A site built mostly from hydrocarbon and aromatic side chains poses a problem of fit: a binder must cover an uneven, oily surface while accommodating the backbone groups and polar residues scattered across it. Here that surface lay on the helices and loops of a CLASP N-terminal domain-containing protein from an unclassified Rhodotorula, and the binder was an antibody Fv. All the structures and binding outcomes below were computed, and none was measured.

Target: MAVGPTLAVTATGVALADRPLDAILFDMRSKSEEIRLRAAHELSNYVLASSRTLSAEAFNKAYSEIHARCFALVNSSDLQDKLAGITAIDKLVDVLGNDMSRAIRLAASVQRAFPCPDPLVMTMAAKVFGKSPLF

Starting Fv: VH: EVQLQQSGAELVKPGASVKLSCKASGYTFTFYPMHWVKQRPGRGLEWIGRIFPLFDIIKYNEKFKSKATLTVDKPSSTAYMQLSSLTSEDSAVYYCARMDVDTLIAFLYWGQGTTLTVSS VL: QAVVTQESALTTSPGETVTLTCRSSTGAVTTSNLANWVQEKPDHLFTGLIGGTSNRIPGVPARFSGSLIGNKAALTITGAQTEDEAIYFCALLDGTEWVFGGGTKLTVL

In silico complex, binder last:
Amino acid sequence: MAVGPTLAVTATGVALADRPLDAILFDMRSKSEEIRLRAAHELSNYVLASSRTLSAEAFNKAYSEIHARCFALVNSSDLQDKLAGITAIDKLVDVLGNDMSRAIRLAASVQRAFPCPDPLVMTMAAKVFGKSPLF
Amino acid sequence: EVQLQQSGAELVKPGASVKLSCKASGYTFTFYPMHWVKQRPGRGLEWIGRIFPLFDIIKYNEKFKSKATLTVDKPSSTAYMQLSSLTSEDSAVYYCARMDVDTLIAFLYWGQGTTLTVSS
Amino acid sequence: QAVVTQESALTTSPGETVTLTCRSSTGAVTTSNLANWVQEKPDHLFTGLIGGTSNRIPGVPARFSGSLIGNKAALTITGAQTEDEAIYFCALLDGTEWVFGGGTKLTVL
């Protein structure tokens, strides 16, 4: 895991994941568990860095884009996309825990994956819903 | 139009059990948690619990954990609440209520209520 | 578990602004309590007005607003109307459980 240098977040105030969001989300779709796990940690660091370095207005815009990208993955007919979207949302719920309204709405977007009979999709979705105080 | 139609009034003896129903229409039943709420005259409202039909995820008010059992029947879009070991303290009007996630209005749409009378 | 306290009764007149409050015994009400406001009209006619402290759906009149004032959740009716005469319950999320207040009877004369 190359988390430490990314979490150091430079004095420039820019969200400073080593890679752009598109590259991180692409790797979330990998069939390799190792690549997916690394990408999930990178996503967490990307959001944390953004929340710490951006103004509230700029972060809200960045968050809206991230949420829209995750929602599109969850809503996809492709199984690997669904898994990526749900896994991304799982990490985002952890990062956004102090903003309960946002975390709850984010968790709720997982319902758009269903109906879906895949056991892994079902397992990951149940994990996300179980974290919410409203589900 | 969202509608929650509850079962009719019940008159039961102490010690019995009763199963109340709430039939939902006008929305995708499995996508929204359903709450159950107790109202006794002059005593306000008490939250009993909620059930998320998609995964049967259930949370109870600790006070009602041994009294109430929440279930759903997905094909009929119906939520159920069973109340066991009934006493006069269980005499009340019981409501189902559906939440709205986008607004976080937990008790947005309400059923008409079911009156339960426990009498020897 | 928290005790949630509301004014038992309030009286207002058409066109006036009135504020109902909702206090928790465990501390200040915050956005994490997801304050809800529910209206009960005669013959057990319930509807949700406000959730998540201040969120309203388009069908709820704009004169209803939710906020935090001091350490309490608040429901403000700006320009009260005679049809607003009702009982208003607040509900606060305490951990994983909802707690209702005792309700405020609002009279509009």

HC and LC mark the antibody's heavy and light chains, each numbered sequentially, and residues without a chain label belong to the target. Each mutant was compared with the baseline, the best design up to that point.

## Mutant 1

With HC D56->N in CDR-H2, predicted binding appeared unaffected. Neither the acid nor the amide kept steady contact with the target, which probably explained why the charge mattered little. The starting design remained the baseline.

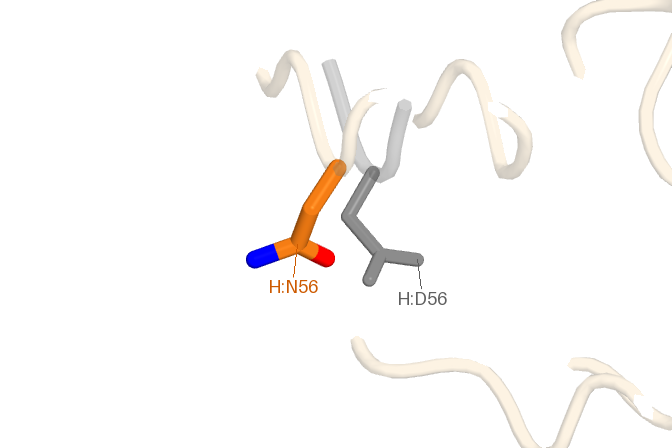
HC D56->N, with no target residue near enough to draw; close-ups show old side chains in gray, new ones in orange and target residues in blue. Each close-up shows one of several predicted models, with close polar atoms joined by dashes; the discussion ignores those that don't recur across predictions.

## Mutant 2

When HC F52->L in CDR-H2 was set against the baseline, the predicted advantage went to the baseline. Leucine still met F129 and F135, but presumably fitted them less well than a flat aromatic ring. Elsewhere, LC T96 reached P133 and HC L104 lost I104. The substitution was dropped.

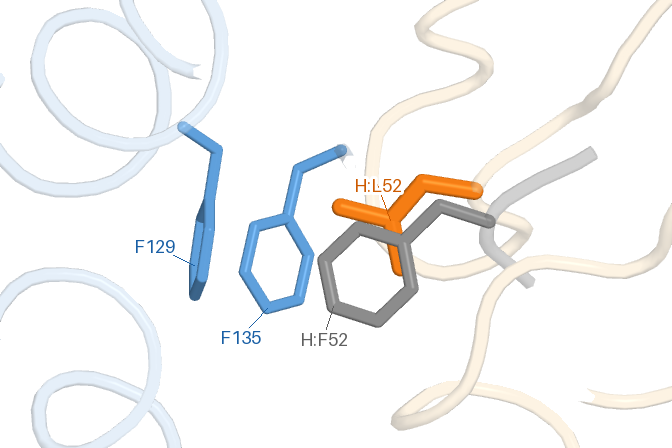
HC F52->L beside target F129 and F135.

## Mutant 3

The combination of HC L54->V, HC D102->F and LC N55->K seemed to hurt modelled binding badly. In CDR-H2, the shorter valine lost F114 and only grazed M122. In CDR-H3, phenylalanine lay against R112, and the position's backbone hydrogen bond to R105 disappeared. The CDR-L2 lysine, like the asparagine, merely brushed R105. Lost hydrophobic reach was a plausible cause, though no substitution was isolated. None was kept.

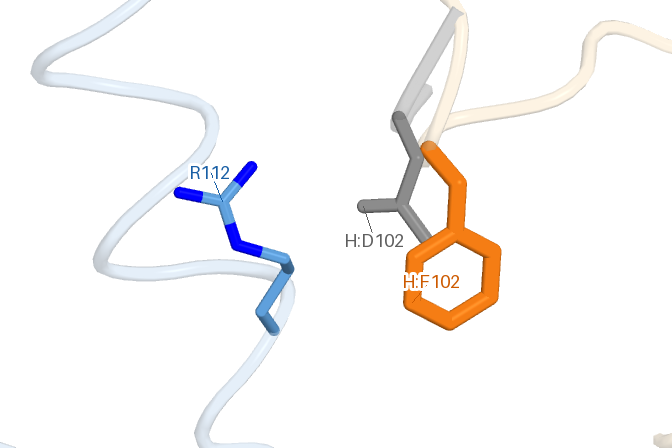
HC D102->F near target R112, with the old binder laid onto the new pose.

## Mutant 4

The HC P33->M, LC L93->V mutant was expected to bind far less avidly than the baseline. The CDR-H1 proline had rested on F135 and the CDR-L3 leucine on P133. The mutant could not be placed reliably, so whether the longer methionine or the shorter valine disturbed this loop remained unknown. Both were discarded.

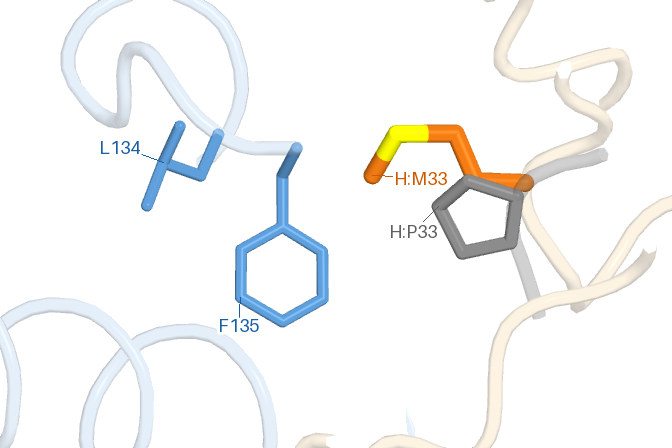
HC P33->M beside target L134 and F135.

## Mutant 5

The predicted effect of HC R50->L, LC L93->W and LC W98->K on affinity was severely detrimental. HC R50, in CDR-H2, had hydrogen-bonded to the backbone of P133 and L134, which a leucine side chain cannot do. The CDR-L3 substitutions added bulk where leucine had met P133 and a charge where tryptophan had met L134. Any of these might have been costly, and no dependable pose emerged. The baseline stood.

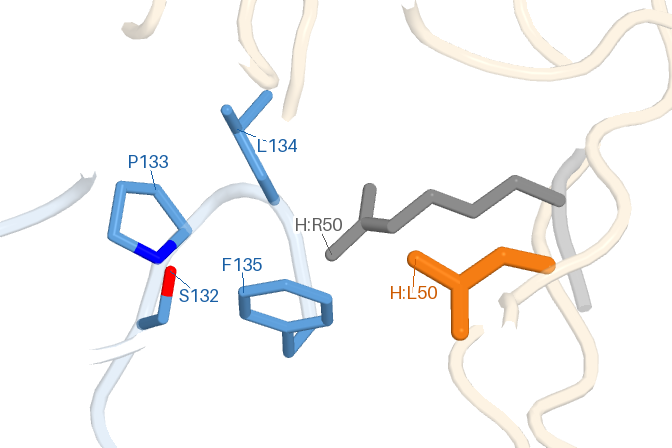
HC R50->L beside target S132, P133, L134 and F135.

## Mutant 6

In the presence of HC M99->V in CDR-H3, computed binding appeared enhanced. Valine retained the contact with L134, which HC V101 and HC L104 now also touched, while LC L34 left it. HC R50 gained contact with F135 but lost its bond to the L134 backbone, and HC I57 lost F135. The smaller side chain may have let its neighbours settle differently in this setting. This mutant became the baseline.

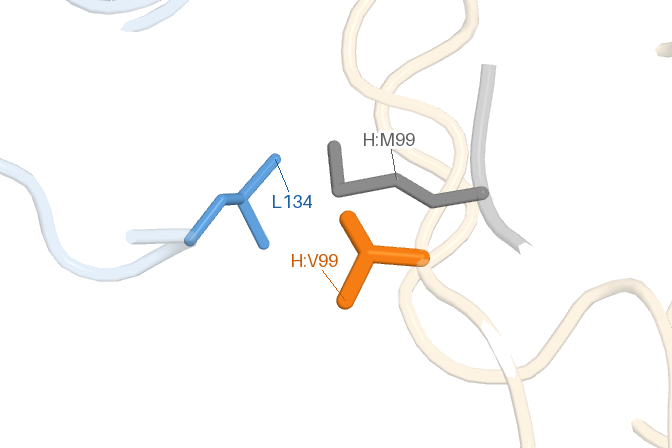
HC M99->V beside target L134.

## Mutant 7

Between the HC F55->D, LC L34->F mutant and the baseline, the predictions heavily favored the baseline. HC F55, in CDR-H2, had nestled among F114, M122, A125, A126 and F129, where a carboxylate would shed water without finding a charged partner. LC L34, in CDR-L1, had touched M100 and I104. The aspartate was the likelier culprit, but the pair was not separated and the pose was uncertain. Neither was retained.

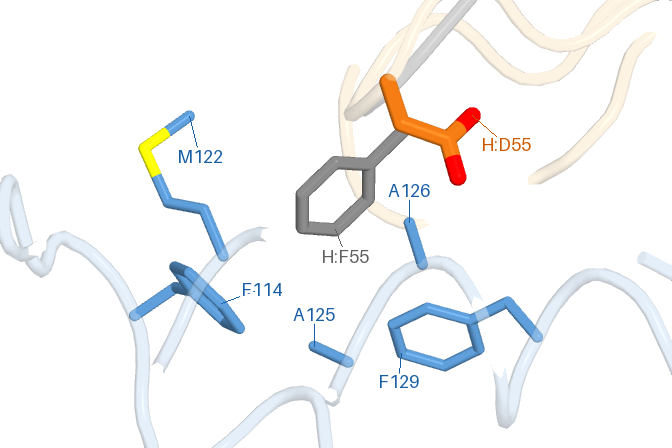
HC F55->D with target F114, M122, A125, A126 and F129, the mutant laid onto the earlier design's pose.

## Mutant 8

Together, HC F31->G and HC L108->D seemed to help predicted binding. Glycine preserved the CDR-H1 backbone hydrogen bond to Q111, which needed no ring, and neither residue at HC 108 in CDR-H3 engaged the target steadily. HC R50 gained a bond to the F135 backbone, HC L54 reached P115 and HC I57 reached G130, while HC V101 lost L134 and HC D102 its bond to R105. The benefit may have been indirect and could not be assigned to either substitution. Both entered the baseline.

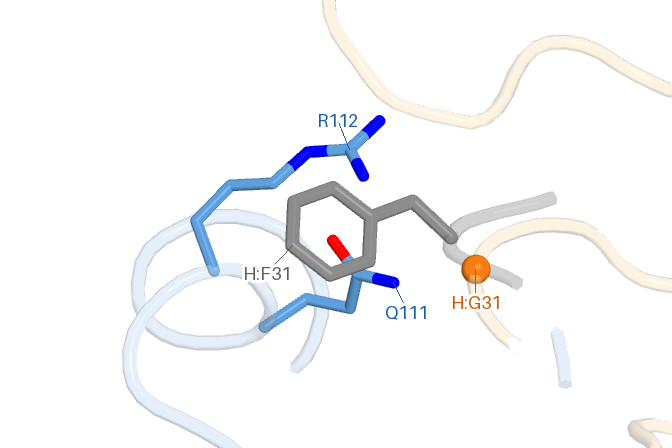
HC F31->G beside target Q111 and R112.

## Mutant 9

The HC F52->Y mutant was predicted to bind about as well as the baseline. Tyrosine kept the aromatic contacts with F129 and F135 and also touched and hydrogen-bonded to Q111, while LC L34 and LC W98 picked up L134. These additions brought no clear gain, perhaps because a hydroxyl must give up bonds to water to make new ones. The baseline was unchanged.

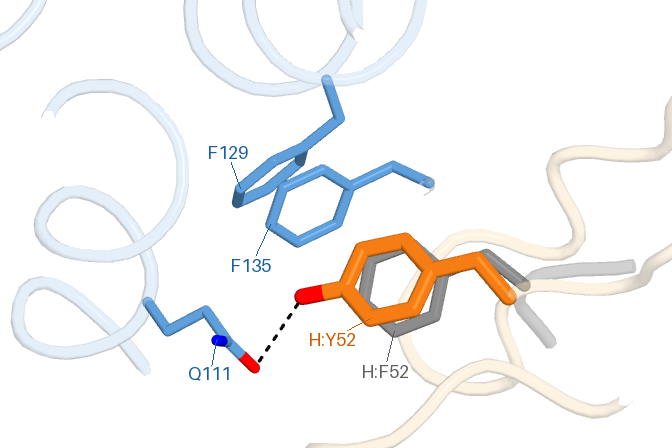
HC F52->Y among target Q111, F129 and F135.

## Mutant 10

For HC L54->P with HC F107->G, the expected effect on affinity was strongly detrimental. Proline abandoned F114 and P115 and only skimmed M122, much as valine had. HC 107 made no steady target contact in either form, although removing its ring might have loosened CDR-H3. The two effects could not be disentangled, and the pair was set aside.

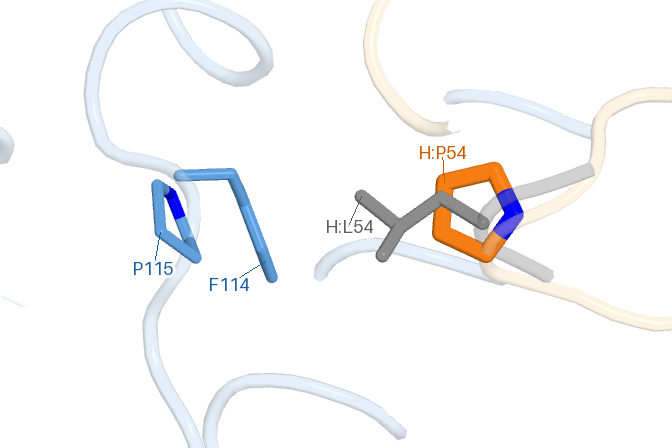
HC L54->P near target F114 and P115.

## Mutant 11

With HC Y32->Q, HC I105->Y and LC L34->W present, modelled binding appeared diminished. The HC substitutions lost faint contacts with R112 in CDR-H1 and L134 in CDR-H3, respectively. Tryptophan spread across S101, I104, R105 and L134, far more than leucine had covered, and HC D102 gained a hydrogen bond to Q111. However, HC R50 lost its bond to the F135 backbone, which may have outweighed the added surface. None was carried forward.

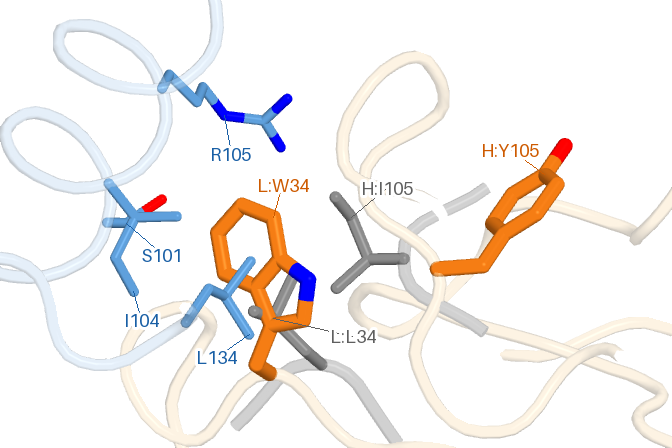
LC L34->W and HC I105->Y with target S101, I104, R105 and L134.

## Mutant 12

Against the baseline, the predicted advantage went to the mutant carrying HC P33->L, HC F52->Y and HC V99->M. Leucine took over proline's contact with F135, and tyrosine again bonded to Q111. The restored methionine reached L134, which valine had by then stopped touching steadily. New hydrogen bonds joined the HC G31 backbone to R112 and HC K59 to the F135 backbone. Tyrosine alone had tied and methionine had earlier lost to valine, so the gain may have come from leucine or from the combination. All three were adopted.

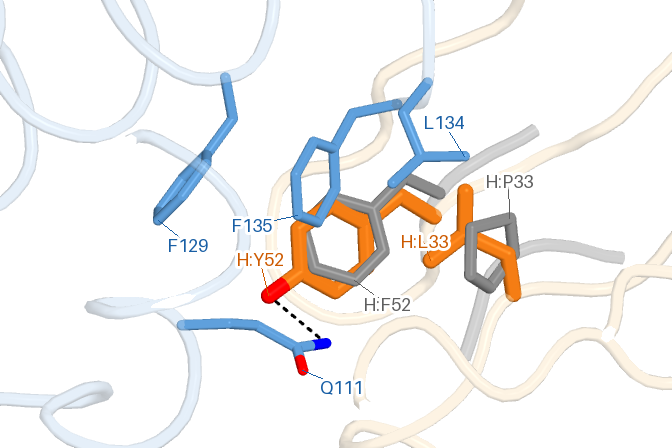
HC F52->Y and HC P33->L with target Q111, F129, L134 and F135.

## Mutant 13

The paired HC L104->D and LC L34->A substitutions seemed to hurt computed binding. The leucines had only brushed the target, the HC one at R105 and L134 and the LC one at I104 and L134. Their replacements made no steady contact. HC G31 also lost its bonds to Q111 and R112, and HC M99 lost L134, suggesting that these marginal residues helped to seat the loops. Both leucines stayed.

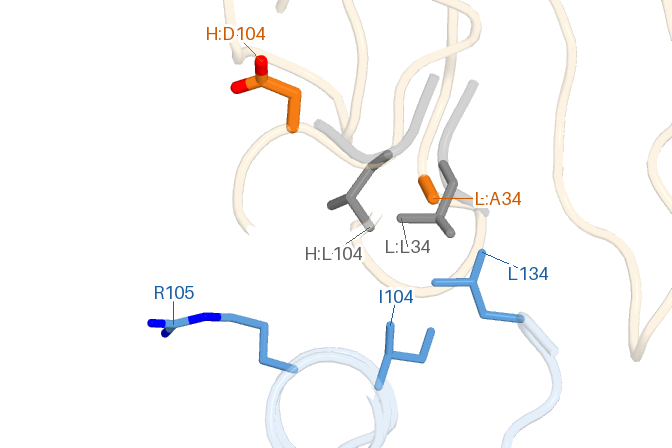
LC L34->A and HC L104->D near target I104, R105 and L134.

## Mutant 14

The HC I57->Y, HC V101->L mutant was expected to bind much less avidly than the baseline. The CDR-H2 isoleucine had lain against F129 and G130, and the CDR-H3 valine against A108, L134 and F135. Both replacements were larger and may have crowded snug spaces, but the pose was too uncertain to confirm this. The baseline was retained.

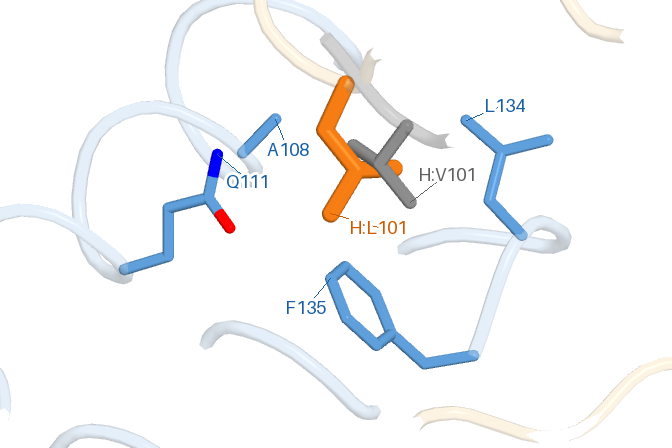
HC V101->L with target A108, Q111, L134 and F135.

## Mutant 15

The modelled effect of HC Y32->W, HC L54->W and LC S32->I on affinity was highly detrimental. HC W32 grazed Q111 instead of R112, and HC W54 added C116 and M122 to F114 and P115. In CDR-L1, isoleucine kept M100 but lacked serine's hydrogen bond to the S101 backbone. The bonds from HC G31 to R112, HC R50 to F135 and HC Y52 to Q111 also vanished, so the added bulk may have displaced polar partners. All three were dropped.

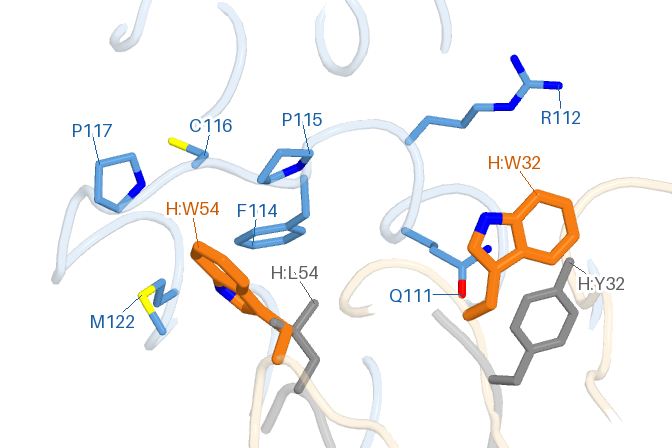
HC L54->W and HC Y32->W with target Q111, R112, F114, P115 and M122.

## What the target favored

Mutant 12 was the best design overall. It differed from the start by HC F31->G, HC P33->L, HC F52->Y and HC L108->D, and was predicted to bind far better, with a confidently modelled interface.

Final Fv: VH: EVQLQQSGAELVKPGASVKLSCKASGYTFTGYLMHWVKQRPGRGLEWIGRIYPLFDIIKYNEKFKSKATLTVDKPSSTAYMQLSSLTSEDSAVYYCARMDVDTLIAFDYWGQGTTLTVSS VL: QAVVTQESALTTSPGETVTLTCRSSTGAVTTSNLANWVQEKPDHLFTGLIGGTSNRIPGVPARFSGSLIGNKAALTITGAQTEDEAIYFCALLDGTEWVFGGGTKLTVL

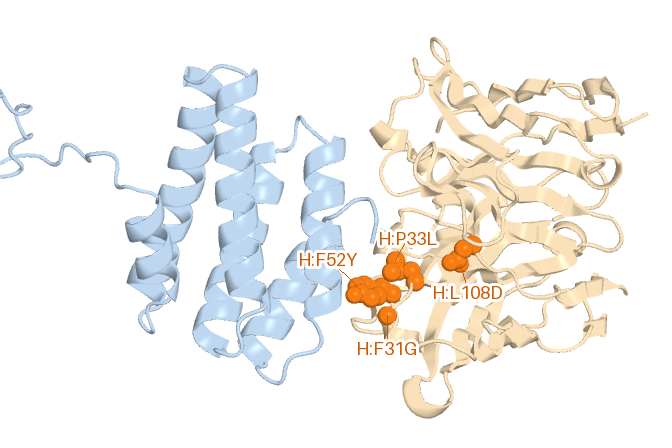
The final complex, with the target in pale blue, the binder in pale orange and side chains that differ from the start as orange spheres.

The predictions favored a hydrophobic core supplied largely by CDR-H2: an aromatic ring at HC 52 against F129 and F135, phenylalanine at HC 55 in the hollow between F114 and F129, and leucine at HC 54 over F114 and P115. Aliphatic side chains at HC 33, 57, 99 and 101 and LC 93 completed the cover from F129 to F135, with the preferred length at HC 99 apparently depending on its surroundings.

Polar groups secured this core in the model. HC R50 and HC K59 bonded to the backbone near the target's chain end, the HC G31 backbone held Q111 and R112, HC D102 formed a salt bridge with R112, and LC S32 bonded to the S101 backbone.

The predictions disfavored leucine at HC 52. Less certainly, since these substitutions came in groups, they argued against charges at hydrophobic contacts, shorter or bulkier residues at HC 54, enlargement of HC 57 and 101, and added surface at the expense of backbone hydrogen bonds.